# Tuning a nanobody against an Hpt domain

The target is an Hpt domain-containing protein from Candidatus Kryptonium thompsoni, possibly just one domain of it.

Target sequence: MGDIPADEWKKLIKFFIDTAEEKVNQMKKALETKDLKVIQLYAHQLKGSGEAFGFQEITEISELIEQKCILDSCSDDELCKMIQKLSDTIEKFKSRYIN

Starting nanobody: QVQLVESGGGLVQAGGSLRLSCAVSGRTDSVISVGWFRQAPGKEREFVATIGWDIPRTLYADSVKGRFTISRDTAKNMVFLQMNSLKIEDTALYYCAVIRNVDYLNGRRPEEYDYWGQGTQVTVSS

Predicted complex (target, then binder):
């Protein structure tokens, strides 16, 4: 990522955060029905876009969620906690970057 | 409500290296970027490098590219400036500073920075 003007960079960050919120909301809904494939899909998408933007924390949490869904290797409670951590992280960035 | 404390300055021979540290405390939840500036006697404060807090994009002044590296450790609330191949012209008081306004993400100007440290002296001798 080169020298993007600050106002354009702010718009890109806002777009990322808005779409990340929606994906996390869909993960929360999918957890209610234990639909691991939907959770996996949105986690995979957030990992990819997090890498592209450089949001390391979002990328790392999303990768963990994706891996746990692929392996079917954690309880619903553990998955809920990881999804909530991702949600909390996105809200933190929203408050920093979107007034 | 953000406090910044620089350390790591000192006297070094030309060609040598120093690592500066900046401890960031207080309301760190509002930090967007952290930058390093320097001021030589009789000169205006000059941009050196900046790094984004959550997105660690870096920008450097042309005069330090390839010699200086900015990095940060968000778990420890620290920012570092590794200075290699130091020149006599690098002699200055080095300040770290914080941007809290998202409109200044690429901030290269001192007026874009909200909080400043007291500075740490770097002196490069021949």
């Amino acid at each position: 990522m080169g020298d993007i003007p600050a106002d354009e960079w702010k718009k890109l960050i806002k777009f990322f955060i808005d779409t990340a919120e929606e994906k996390v909301n869909q993960m929360k809904k999918a957890l209610e029905t234990k639909d691991l494939k939907v959770i996996q899909l949105y986690a995979h998408q957030l990992k990819g876009s997090g890498e592209a933007f450089g949001f390391q924390e979002i990328t790392e949490i999303s990768e963990l969620i994706e891996q746990k869904c692929i392996l079917d290797s954690c309880s619903d409670d553990e998955l809920c906690k990881m999804i909530q951590k991702l949600s909390d992280t996105i809200e933190k960035f929203k408050s920093r970057y979107i007034n | 409500q953000v406090q910044l404390v620089e350390s790591g300055g000192g006297l070094v021979q030309a060609g040598g290296s120093l690592r500066l540290s900046c401890a960031v405390s207080g309301r760190t939840d509002s930090v967007i970027s952290v930058g390093w500036f320097r001021q030589a006697p009789g000169k205006e404060r000059e941009f050196v490098a900046t790094i984004g807090w959550d997105i660690p994009r870096t920008l450097y002044a042309d005069s330090v590219k390839g010699r200086f590296t900015i990095s940060r450790d968000t778990a420890k609330n620290m920012v570092f400036l590794q200075m290699n191949s130091l020149k006599i012209e690098d002699t200055a008081l080095y300040y770290c500073a914080v941007i809290r306004n998202v409109d200044y993400l690429n901030g290269r100007r001192p007026e874009e920075y909200d909080y400043w440290g007291q500075g740490t002296q770097v002196t490069v001798s021949s």

The site spans the target's N-terminal tail, helical residues including Trp9, Lys10 and Ile13, a loop at Gly54 and Phe55, and a helical patch of Phe93, Arg96 and Tyr97. Numbering runs sequentially along each chain, without an antibody scheme.

Every structure here is computed, and every verdict on binding is a prediction from a score of the modeled interface. Each mutant is built on, and compared with, the best design so far: the incumbent.

## 1. I32D

The binder's Ile32, in CDR1, rests against the target's Arg96 and Tyr97. With aspartate there, the mutant is inferior by the score, and the model cannot place it reliably. Pairing with Arg96 is chemically possible, but losing the hydrophobic surface probably matters more.

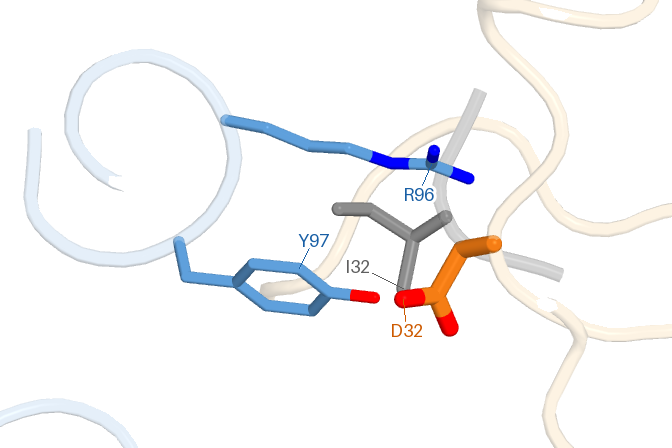
I32D beside Arg96 and Tyr97, with the old side chain gray, the new one orange and target residues blue. Each close-up shows one of several predicted models, with close polar atoms joined by dashes; the text goes by what most predictions agree on, which may be fewer bonds.

## 2. L105I/N106G

In CDR3, Leu105 lies against the target's Trp9, while Asn106 only grazes its Ile4. The score is essentially unchanged, so the incumbent stays. Ile105 reaches the target's Ala6 as well as Trp9, and Gly106 makes no lasting contact. Either both substitutions matter little or their effects cancel.

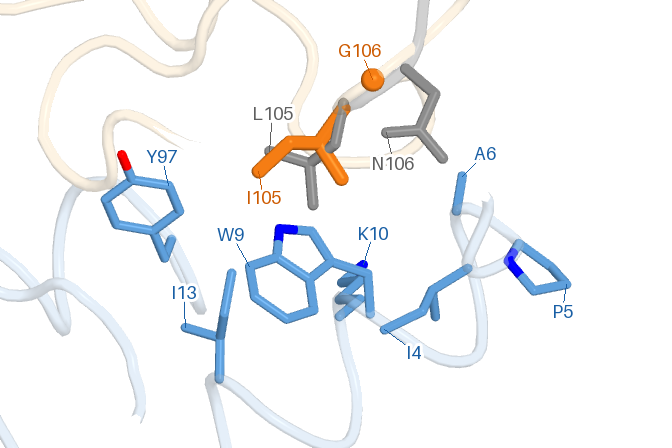
L105I/N106G near the target's Ile4, Ala6 and Trp9.

## 3. T28M/L105I

The same replacement of Leu105, the neighbor of the target's Trp9, now comes with a change at CDR1's Thr28, which brushes target Arg96. This mutant is superior by the score and becomes the incumbent.

Met28 still only brushes Arg96, Ile105 again covers Ala6 and Trp9, and the binder's framework Arg72 gains a hydrogen bond to target Gln56. The added contacts may help, but neither substitution can be credited alone.

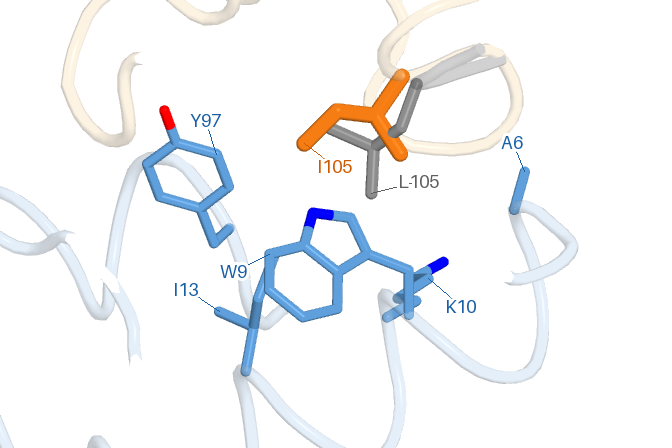
L105I with the target's Ala6, Trp9 and Lys10.

## 4. I32L/D103R

The binder's Ile32 sits on target Arg96 and Tyr97, and its Asp103, in CDR3, forms a salt bridge with target Lys10. The pair proves far inferior, with no dependable binding mode. Arginine would face Lys10 with a like charge, and leucine branches differently from isoleucine, so either could be responsible.

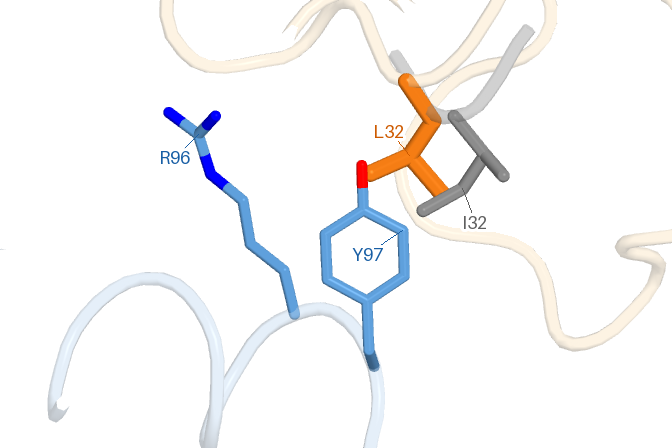
I32L next to the target's Arg96 and Tyr97.

## 5. D54E/L59Y

CDR2's Asp54 nestles against the target's Phe93, Arg96 and Tyr97, making a salt bridge to the arginine and a hydrogen bond to the tyrosine. The binder's Leu59 just skims target Asp3. By the score, the mutant is far inferior, and its placement is uncertain. Glutamate keeps the charge, but its extra carbon may push the carboxylate out of position. Tyr59 could also contribute.

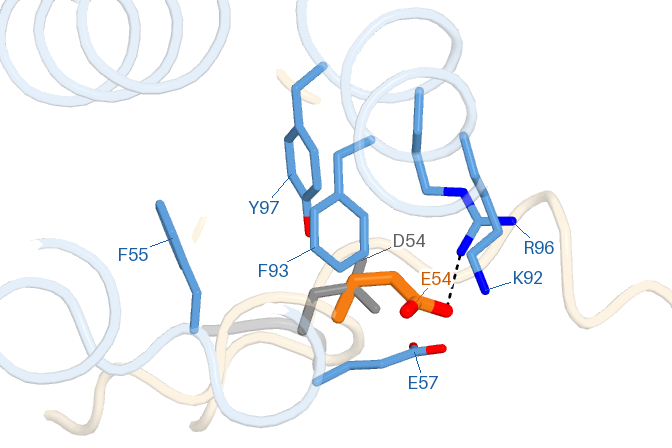
D54E among the target's Phe93, Arg96 and Tyr97.

## 6. I55Q

In the incumbent, CDR2's Ile55 contacts the target's Ile13, Gly54 and Phe55. Glutamine is inferior here and yields no trustworthy model of the complex. Its polar amide is probably a poor match for this greasy patch.

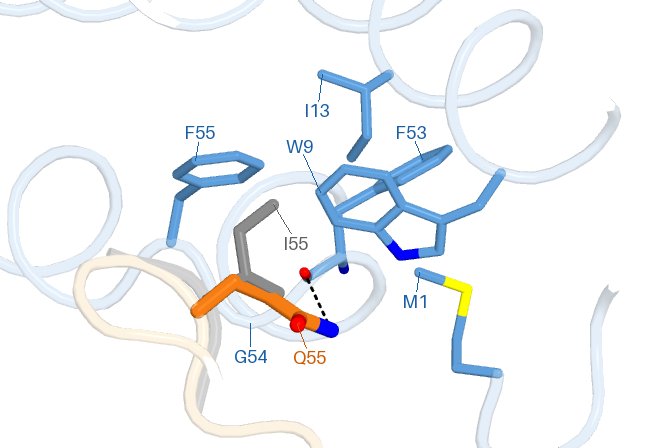
I55Q with the target's Trp9, Ile13, Gly54 and Phe55.

## 7. V102F

Val102 of CDR3 touches the target's Lys10 and Tyr97. The score rates the phenylalanine mutant inferior, and its position on the target is unresolved. Both side chains are hydrophobic, which suggests that the ring is too bulky for the space.

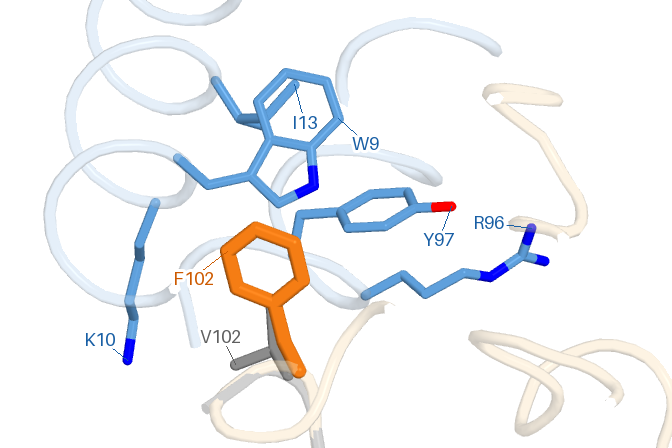
V102F near the target's Lys10, Ile13 and Tyr97.

## 8. I32Q

This substitution puts an uncharged amide in place of the binder's Ile32, against target Arg96 and Tyr97. The mutant is far inferior and cannot be docked with confidence. Since aspartate also lost here, the likely problem is giving up nonpolar contact with the tyrosine ring and the arginine's carbon chain.

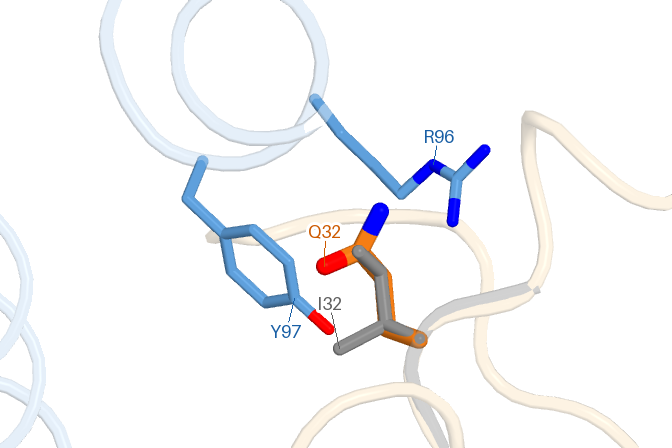
I32Q laid onto the earlier design's pose, beside the target's Arg96 and Tyr97.

## 9. R57K/L59Y

In CDR2, Arg57 leans on the target's Trp9, and Leu59 has only a glancing contact with its Asp3. The mutant scores about level with the incumbent, which is retained.

Neither new side chain holds a steady contact. The binder's Pro56 now meets target Gln56, while binder Ile55 loses target Ile13 and binder Ile105 loses target Ala6. The contacts do not explain why these losses cost so little. Tyr59 is tolerated in this pairing, which points toward D54E as the trouble in mutant 5.

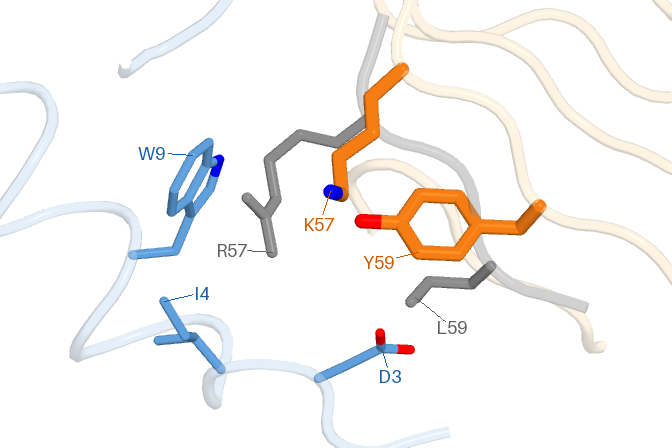
R57K/L59Y near the target's Asp3, Ile4 and Trp9.

## 10. D54H/R108S

Both original residues form salt bridges: CDR2's Asp54 with target Arg96, and CDR3's Arg108 with target Asp3. The result is far inferior by the score, and no convincing complex emerges. Removing two charge pairs is a plausible cause, though their shares cannot be separated.

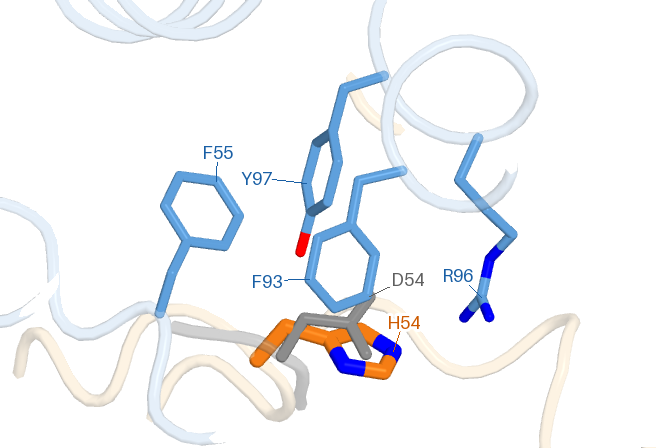
D54H with the target's Phe93, Arg96 and Tyr97.

## 11. R108K

Here the binder's Arg108, the partner of target Asp3, changes alone and keeps its positive charge. The lysine mutant is far inferior, with an unreliable pose. Charge by itself seems insufficient: arginine reaches farther, and its flat guanidinium group can offer a carboxylate two hydrogen bonds at once.

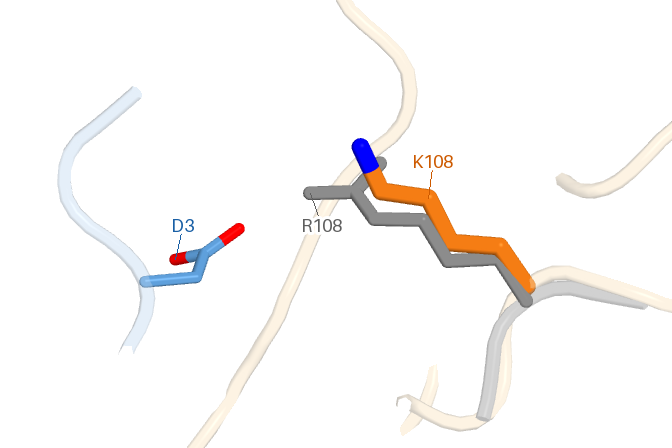
R108K laid onto the earlier design's pose, with the target's Asp3.

## 12. I99V

Ile99, in CDR3, has no persistent contact with the target. Shortening it to valine leaves the score much the same, and the incumbent stands. Val99 also stays clear of the target, so the missing methyl group probably matters little.

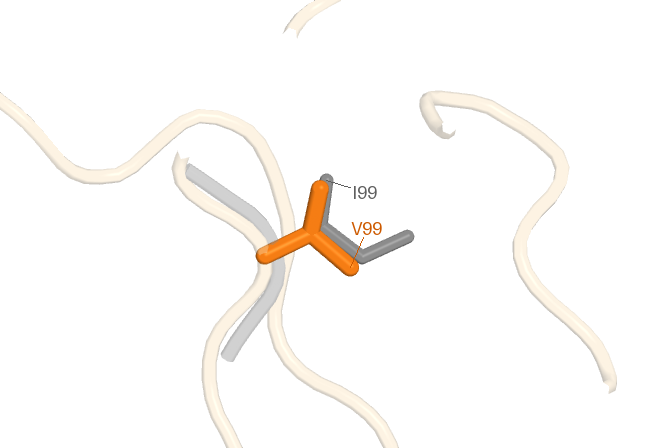
I99V, with no target residue close enough to draw.

## 13. S33T

CDR1's Ser33 follows Ile32 in the chain but does not steadily touch the target. Threonine is superior by the score, and this mutant takes over as incumbent. Thr33 makes no steady contact either, so the contacts leave the gain unexplained. Its branched side chain might help hold the loop in shape.

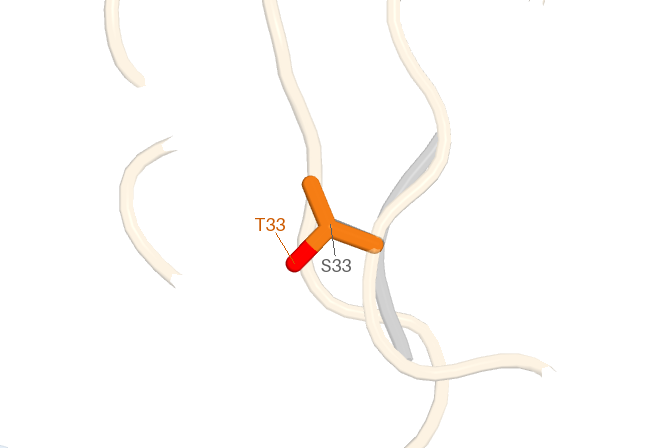
S33T, with no target residue near enough to show.

## 14. V31I/P56R

Val31 in CDR1 grazes the target's Arg96, and Pro56 in CDR2 grazes its Gly54 and Gln56. The score finds this mutant superior, making it the new incumbent.

Ile31 lightly touches both Arg96 and Tyr97, the binder's Ile55 gains contact with Tyr97, and its Arg56 forms a backbone-to-backbone hydrogen bond with target Gly54. Proline lacks a backbone NH, so replacing it may be what permits that bond. Still, neither substitution is tested alone.

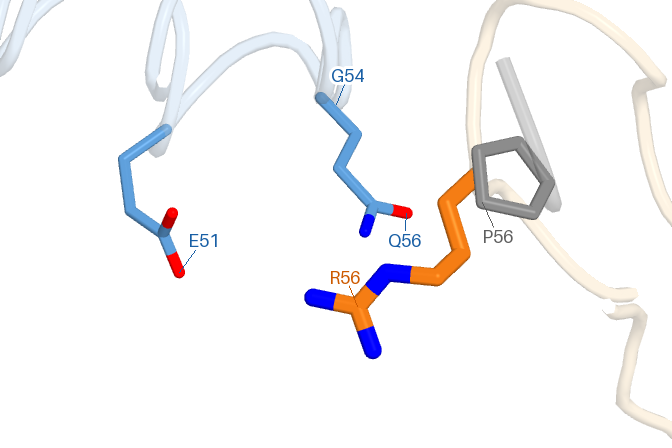
P56R near the target's Glu51, Gly54 and Gln56.

## 15. D54G/D103G

The binder's Asp54 pairs with target Arg96 and Tyr97, and its Asp103 with target Lys10. With glycine at both positions, the mutant is far inferior, and the model settles on no credible arrangement. Two salt bridges become impossible and the loops may loosen, but the blame cannot be divided.

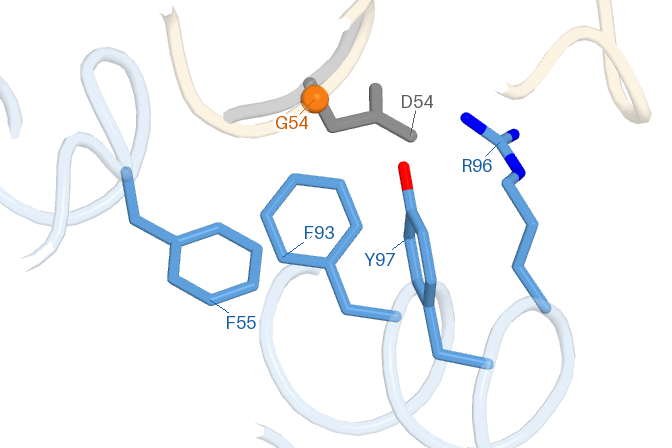
D54G laid onto the earlier design's pose, by the target's Phe93, Arg96 and Tyr97.

## 16. I55L

The binder's Ile55 now touches the target's Ile13, Phe53, Gly54, Phe55 and Tyr97. Its isomer leucine is far inferior by the score and leaves the docking in doubt. Together with the glutamine result, this suggests that the pocket needs isoleucine's shape, branched next to the backbone, as well as its hydrophobicity.

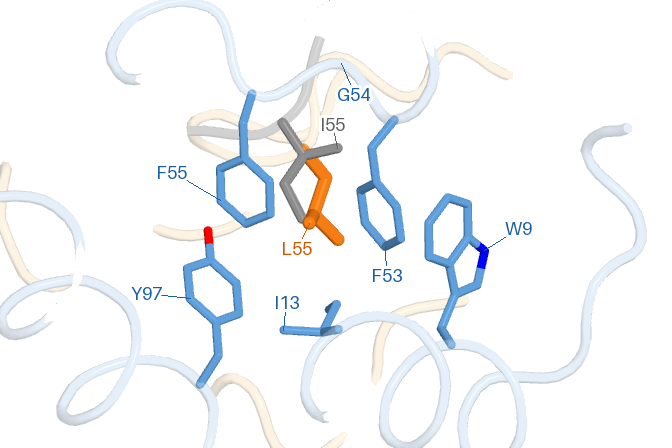
I55L laid onto the earlier design's pose, among the target's Ile13, Phe53, Gly54, Phe55 and Tyr97.

## What this target wants

The best design is mutant 14, carrying T28M/V31I/S33T/P56R/L105I. By the score it is far superior to the start, though its predicted interface is only moderately confident.

Final nanobody: QVQLVESGGGLVQAGGSLRLSCAVSGRMDSIITVGWFRQAPGKEREFVATIGWDIRRTLYADSVKGRFTISRDTAKNMVFLQMNSLKIEDTALYYCAVIRNVDYINGRRPEEYDYWGQGTQVTVSS

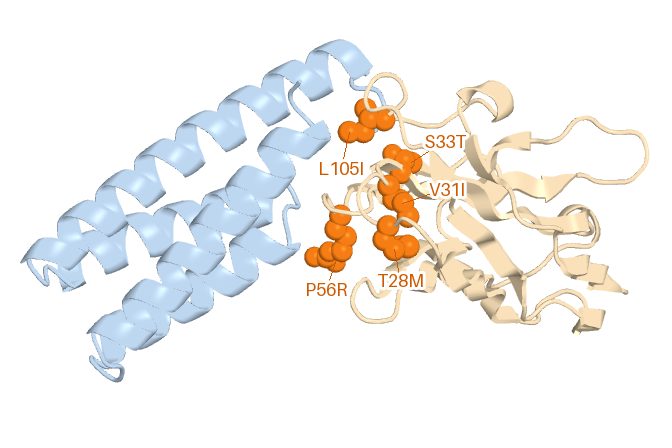
The final complex, with the target pale blue, the binder pale orange and side chains that differ from the start as orange spheres.

The predictions favor closely fitted hydrophobic side chains on the binder: Ile55 in the pocket around target Ile13 and Phe55, Ile32 against Arg96 and Tyr97, and a compact Val102 by Lys10. Ile105 suits the target's Ala6 and Trp9.

They also favor three charge pairs: binder Arg108 with target Asp3, Asp54 with Arg96, and Asp103 with Lys10. Only Arg108 is tested alone, so the case for the aspartates rests on double mutants.

The predicted gains come mostly from the edges of the interface, with Thr33, the Met28/Ile105 pair and the Ile31/Arg56 pair, where the backbone of Arg56 bonds to target Gly54. On this evidence, avoid polar residues at binder positions 32 and 55, a bulky ring at 102 and disruption of the salt bridges. Even leucine for Ile55 or lysine for Arg108 is predicted to be costly.